# Designing a minibinder against Belnapia acyl carrier protein

The target was the acyl carrier protein from Belnapia.

Target sequence: MLHETVRNVLRRIDDVASSVDTLGNDADLFEAGLSSYGTVEVMVGLESALGIEFPEQMLTRDTFSSINALVRVLQTLRPATAMPAAGSDAVDANGWPVATETAR

Starting binder sequence: SSKEEEKRRIREEFSRKAKKLMMELRDLVRELQANLGDSELAEELREQIKRKYREFEKYFGPEPLEKELRKVN

Folding the sequences together gives this model.
């Protein structure tokens, strides 16, 4: 699930690394200590982990305000090829499409 | 009023500048990560990133914006 991917990235950010395992999905990350440095590191970390780029309009404080906020935005960025047919659109544990050659 | 119009302009400017600075920081952080083996370039990139973060902090979050809005009474 995307929540695990987001938590893995947060564990690498010194600002919040010690809190990540106790933070709720709706906990405010800035109140938990996420800095301006940390926000950019979260953005870059997620882009690298998921192979995406956040579009400019998503680069807002609200996007990075909680684990659930990040997940919500990331779900809008996955390729949603017009209501894809079931069975042809396999996804990994993060909720993103996987290559069919590596899927079972 | 003209004060409300000025406040709206400030909010839009802070949002636009914060987004632009985030995109520029993204590029610098990626460049640093790609060049960690070149210690001179990596140190130069870290200094550029530090300066860009200081600029970013002026526009990101509620406190800098609130300080600027207070000037508009």
């Amino acid at each position: 699930m995307l929540h695990e991917t987001v938590r893995n990235v947060l564990r690498r950010i010194d600002d919040v690394a010690s809190s990540v395992d106790t933070l709720g999905n709706d906990a405010d990350l800035f109140e938990a200590g996420l800095s301006s440095y940390g926000t950019v590191e979260v953005m870059v970390g997620l882009e690298s982990a998921l192979g995406i780029e956040f579009p400019e309009q998503m680069l807002t404080r609200d996007t990075f305000s909680s684990i659930n906020a990040l997940v919500r935005v990331l779900q809008t960025l996955r390729p949603a090829t017009a209501m894809p047919a079931a069975g042809s659109d396999a996804v990994d544990a993060n909720g993103w499409p996987v290559a069919t050659e590596t899927a079972r | 009023s003209s004060k409300e119009e000025e406040k709206r302009r400030i909010r839009e400017e802070f949002s636009r500048k914060a987004k632009k600075l985030m995109m520029e920081l993204r590029d610098l952080v990626r460049e640093l990560q790609a060049n960690l083996g070149d210690s001179e370039l990596a140190e130069e990139l870290r200094e550029q990133i530090k300066r860009k973060y200081r600029e970013f902090e002026k526009y990101f979050g509620p406190e800098p914006l609130e300080k600027e809005l207070r000037k508009v009474n």

All structures and binding outcomes described here were computed, and none was measured.

1. The starting binder, which served as the first parent sequence, was altered by Arg26→Lys + Val29→Phe. Its predicted grip on the target was thereby greatly loosened. Arg26, in the binder's first helix, had formed a salt bridge with target Glu47, lain against Met43 and Glu53, and hydrogen bonded to the backbone of Phe54. Lysine kept the salt bridge but lost that backbone bond and the Glu53 contact. The bulkier Phe29 met target Tyr37 and Val40 instead of Val44, and binder Glu57 lost its hydrogen bond to target Ser36. Either swap could have been responsible, and neither was kept.

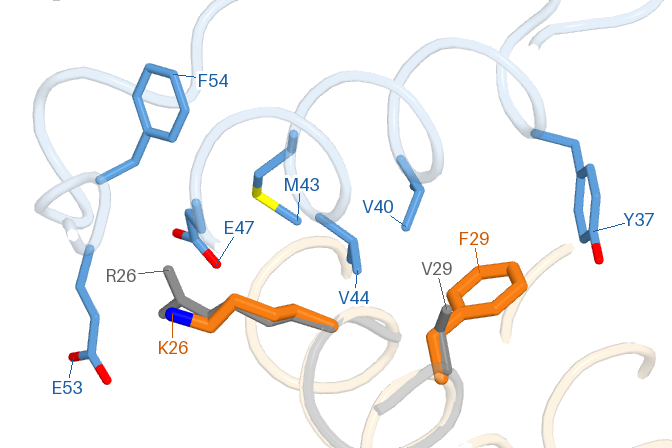
Arg26→Lys + Val29→Phe near target Tyr37, Val40, Glu47 and Phe54, with old side chains in gray, new ones in orange and target residues in blue. In every panel, a dashed line is a polar contact in that particular model; the text counts only contacts that most of the models share.

2. After Met22→Gln + Tyr53→Phe, the binder showed a large predicted loss in affinity relative to the parent sequence. Met22, in the first helix, had nestled against target Met43, Leu59 and Phe64, whereas glutamine reached only Met43. In the second helix, Phe53 touched target Ser36 in place of Tyr37 and Val40. A polar amide plausibly suited the greasy patch around position 22 poorly, though this mutant could not separate the two swaps.

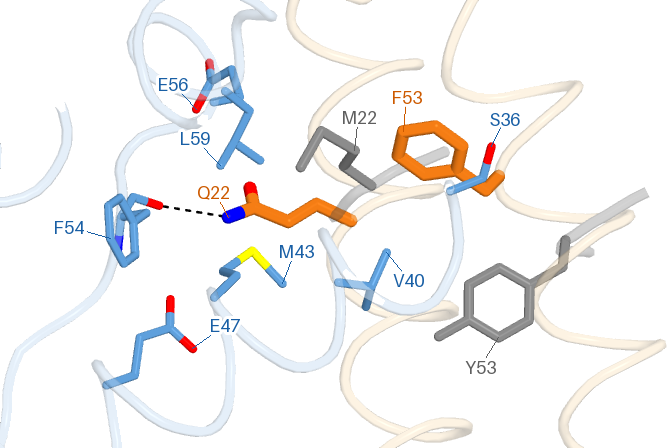
Met22→Gln + Tyr53→Phe, with target residues including Ser36, Val40, Met43 and Leu59.

3. In silico, the affinity of the Tyr53→Pro + Phe56→Ser mutant declined steeply relative to the parent sequence. Pro53 only grazed target Ser36, while Ser56 gave up the contact that phenylalanine had made with that residue. Binder Phe60 also lost touch with target Arg61. Proline lacks the backbone NH that a helix relies on, so a distorted second helix was one possible cause and the missing ring at position 56 was another.

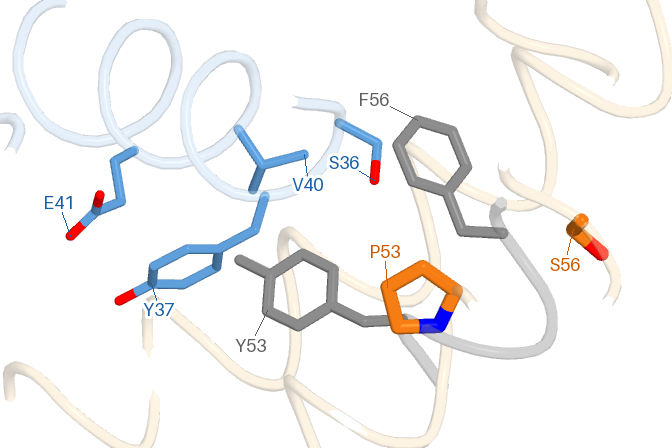
Tyr53→Pro + Phe56→Ser beside target Ser36, Tyr37, Val40 and Glu41.

4. The Gly61→Gln mutant probably bound the target better, according to the prediction. Binder Gly61, in the loop after the second helix, had no side chain to offer and merely brushed target Arg61. Glutamine hydrogen bonded to both Ser36 and Arg61 of the target. Its amide can donate and accept hydrogen bonds, which likely suited this polar spot. The mutant became the new parent sequence.

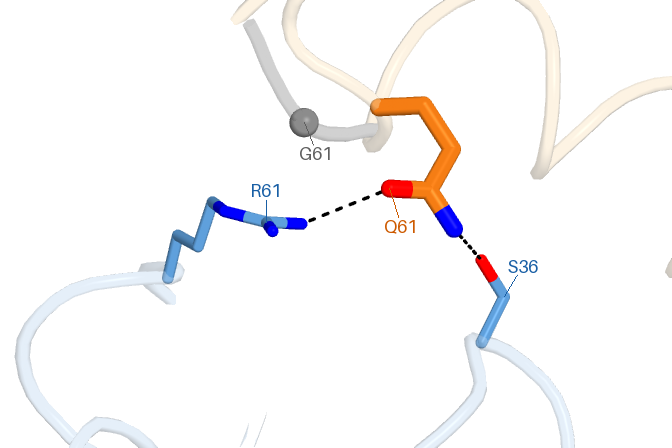
Gly61→Gln with target Ser36 and Arg61.

5. The Glu57→Leu + Phe60→Gln mutant was predicted to bind the target far worse. At the end of the binder's second helix, Glu57 had hydrogen bonded to target Ser36, and Phe60 had rested among Phe30, Ser36, Thr39 and Arg61. The swaps removed a hydrogen bonding group and an aromatic ring together. The mutant could not be placed reliably on the target, so its new contacts were unknown.

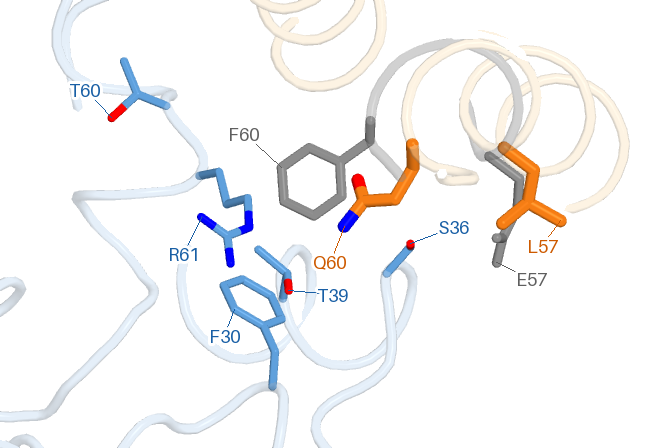
Glu57→Leu + Phe60→Gln near target Phe30, Ser36, Thr39 and Arg61.

6. It seemed from the modelling that the Glu31→Lys + Phe60→Trp mutant bound more strongly than the parent sequence. Tryptophan retained all of phenylalanine's partners, added target Thr60, and made a backbone hydrogen bond with target Arg61. Position 31, in the binder's first helix, had no lasting contact with the target before or after. The larger ring may have filled its site more fully, but the charge reversal could also have helped, since this target is acidic overall. Both swaps went into the parent sequence.

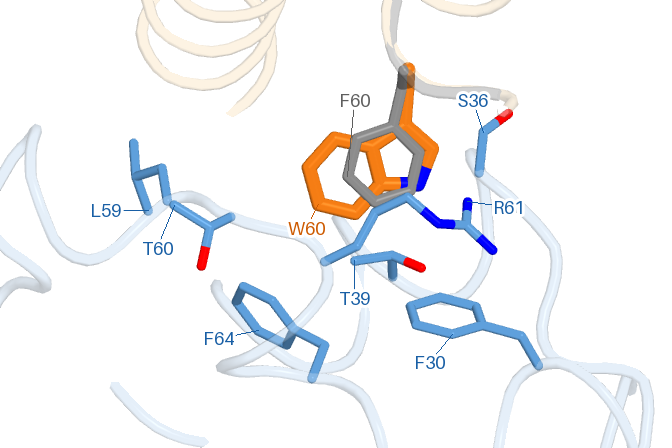
Phe60→Trp among target Phe30, Ser36, Thr39, Thr60 and Arg61.

7. The binder was next altered by Arg26→Gln, and its computed grip weakened sharply. In the parent sequence, Arg26 formed salt bridges with both Glu47 and Glu53 of the target and still bonded to the Phe54 backbone. Glutamine managed only a hydrogen bond to Glu47 and contact with Met43. This lone swap showed that the arginine mattered in its own right. Its broad, charged tip can engage several partners at once, which would also fit the earlier result with lysine.

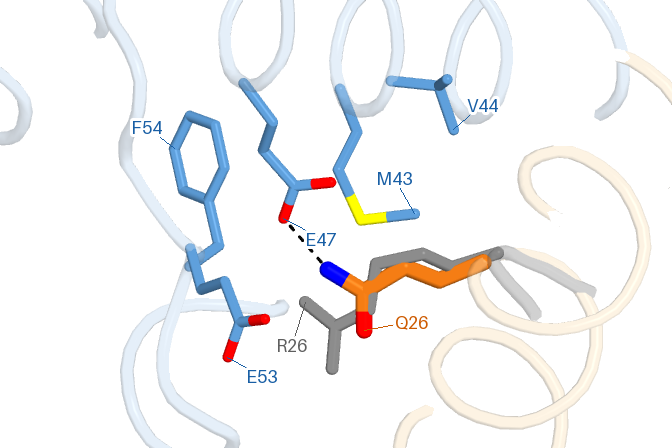
Arg26→Gln facing target Met43, Glu47, Glu53 and Phe54.

8. With Lys19→Arg + Met22→Arg, predicted affinity fell far below that of the parent sequence. Lys19, in the first helix, had leaned on target Glu56 and Leu59, and Met22 had sat among Thr39, Met43, Leu59 and Phe64. No trustworthy binding arrangement emerged for the mutant. The first swap conserved a charge, while the second put one into a largely nonpolar site, making it the likelier, though unproven, culprit.

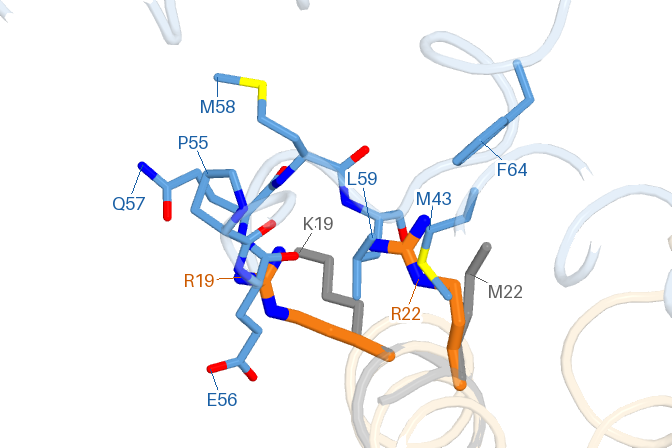
Lys19→Arg + Met22→Arg laid onto the earlier design's pose, near target Met43, Glu56, Leu59 and Phe64.

9. In silico, the Arg8→Glu mutant's affinity was on par with that of the parent sequence. Position 8 lay early in the binder's first helix, and neither side chain engaged the target. Reversing a charge this far from the interface apparently mattered little, and the swap was not carried forward.

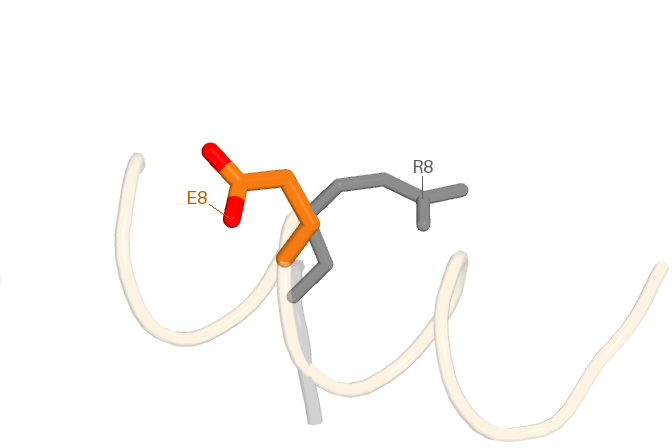
Arg8→Glu, with no target residue close enough to be drawn.

10. The Leu25→Ile + Arg30→Phe mutant probably bound about equally well, going by the model. In the first helix, isoleucine preserved leucine's hydrophobic contact with target Val40. Phe30 of the binder only skimmed target Val44 and Glu47, giving up arginine's salt bridges to Glu47 and Glu53. Those bridges therefore looked dispensable in this pairing, perhaps because Arg26 already served the same two acids. The parent sequence stayed unchanged.

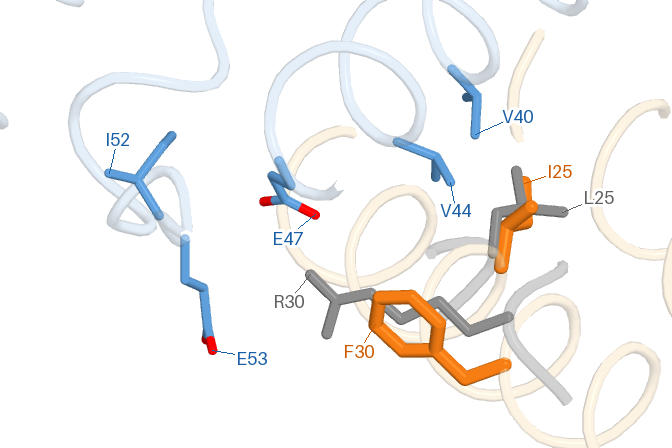
Leu25→Ile + Arg30→Phe alongside target Val40, Val44, Glu47 and Glu53.

11. The Arg9→Ala mutant was predicted to bind about as well as the parent sequence. Like its neighbor at position 8, this residue made no consistent contact with the target in either form. Alanine sits comfortably in helices, so trimming the side chain presumably disturbed little. The swap was set aside.

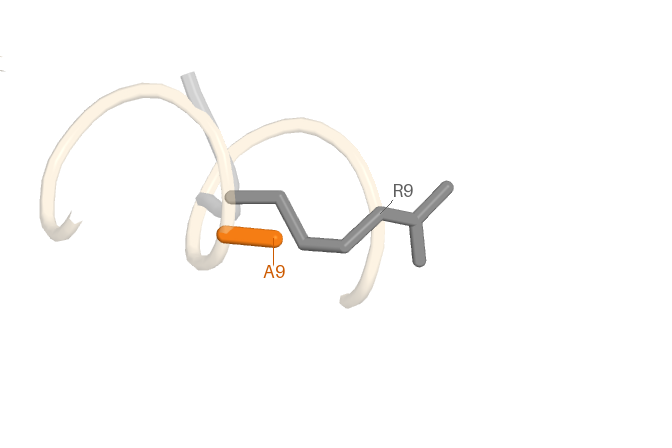
Arg9→Ala, with no target residue near enough to appear.

12. It seemed from the computation that the Met22→Ser + Met23→Gln mutant bound much less strongly than the parent sequence. The two methionines had together covered target Leu59, with Met22 also reaching Met43 and Phe64, and Met23 reaching Glu56. The model found no dependable placement for the mutant. Polar replacements presumably covered this patch poorly. Three mutants with a polar or charged residue at position 22 had now fared badly, although each carried a second swap.

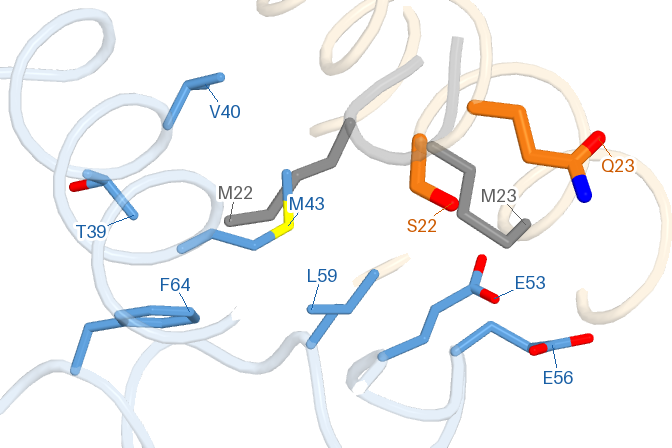
Met22→Ser + Met23→Gln near target Met43, Glu56, Leu59 and Phe64.

13. The binder was altered by Arg30→Gly + Pro62→Glu, which loosened its predicted grip considerably. Gly30 lost the salt bridges to target Glu47 and Glu53. Glu62, at the start of the binder's third helix, touched target Arg61 as proline had, but binder Gln61 lost its hydrogen bond to that arginine. Since mutant 10 had tolerated losing the same salt bridges, they were an unconvincing explanation alone. Glycine may have weakened the first helix, or removing proline may have relaxed the turn beside Trp60 and Gln61.

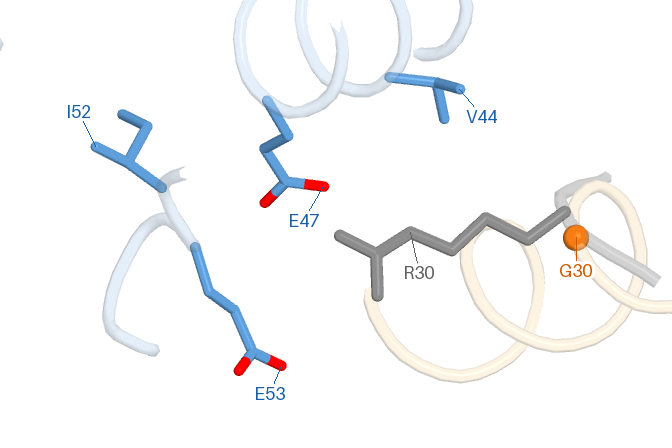
Arg30→Gly with target Val44, Glu47, Ile52 and Glu53.

14. After Gln33→Ser, the binder's predicted affinity was about level with that of the parent sequence. Gln33, near the end of the first helix, had made only glancing contact with target Val44, and the shorter serine fell out of reach. That contact evidently contributed little, and the parent sequence kept its glutamine.

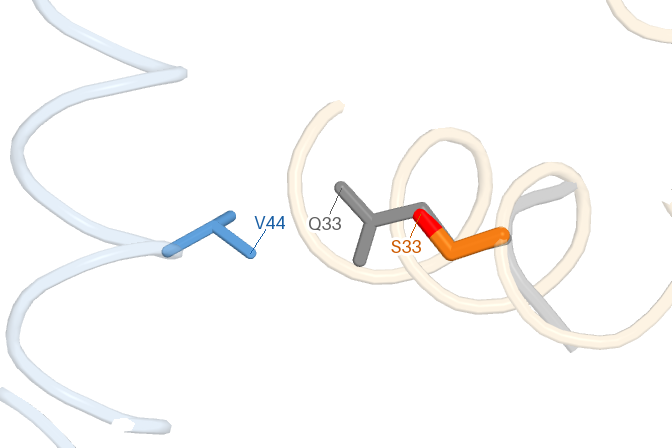
Gln33→Ser beside target Val44.

15. In silico, the Trp60→Gln mutant's affinity dropped far below that of the parent sequence. The indole ring had been surrounded by target Phe30, Ser36, Thr39, Thr60 and Arg61, and without it the binder could not be positioned with any certainty. Glutamine had also appeared here in mutant 5, but this time it was the only swap. The site appeared to need a broad aromatic face, which phenylalanine and tryptophan both supplied.

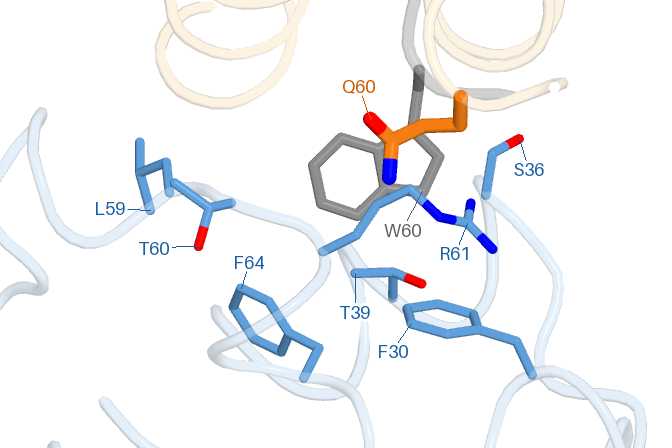
Trp60→Gln laid onto the earlier design's pose, among target Phe30, Ser36, Thr39, Thr60 and Arg61.

16. The Lys19→Ala + Tyr53→Ala mutant probably bound the target better, by the model's estimate. Ala19 only just reached target Glu56 and Leu59, and Ala53 kept a faint contact with Tyr37 where tyrosine had pressed against both Ser36 and Tyr37. Binder Met22 gained target Val40, while binder Gln61 lost its hydrogen bond to target Arg61. The contacts did not readily explain the gain. Alanine may have steadied the helices or let them settle closer, but neither swap was tested alone. Both were kept.

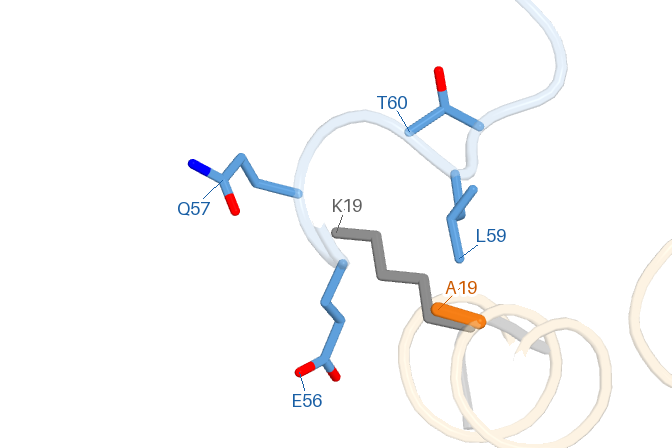
Lys19→Ala near target Glu56, Gln57, Leu59 and Thr60.

Mutant 16 was the best design overall, with a confidently modelled interface and far better predicted binding than the start. It carried Lys19→Ala + Glu31→Lys + Tyr53→Ala + Phe60→Trp + Gly61→Gln.

Final binder sequence: SSKEEEKRRIREEFSRKAAKLMMELRDLVRKLQANLGDSELAEELREQIKRKAREFEKYWQPEPLEKELRKVN

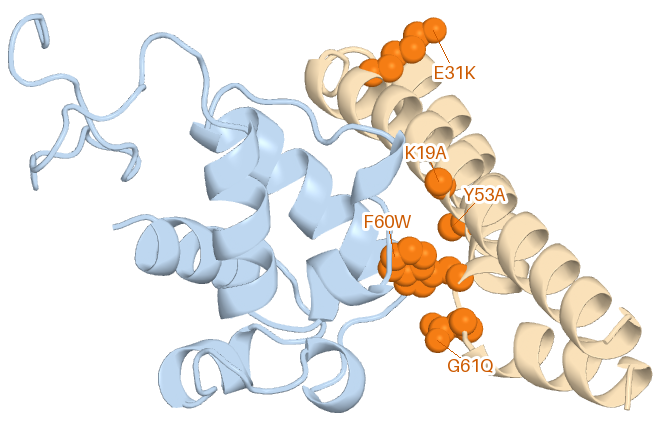
The whole final complex, with the target in pale blue, the binder in pale orange and side chains that differ from the start as orange spheres.

The predictions favored a binder built around three positions. Position 60 needed a large aromatic ring against target Phe30, Ser36, Thr39 and Arg61, with tryptophan in the best design. Position 26 needed arginine to join target Glu47, Glu53 and the Phe54 backbone. Position 22 appeared to need a flexible hydrophobic side chain, such as methionine, against target Met43, Leu59 and Phe64, though that evidence came from paired swaps.

Around these, the favored design placed nonpolar Met23, Leu25, Val29 and Phe56 along the target's surface, with Gln61 hydrogen bonding to target Ser36. Alanine was enough at binder positions 19 and 53, and the swaps at 8, 9 and 33 made little difference. The predictions argued against replacing Arg26 or the ring at 60 and, more tentatively, against polar residues at 22, proline or glycine within the binding helices, and losing Pro62.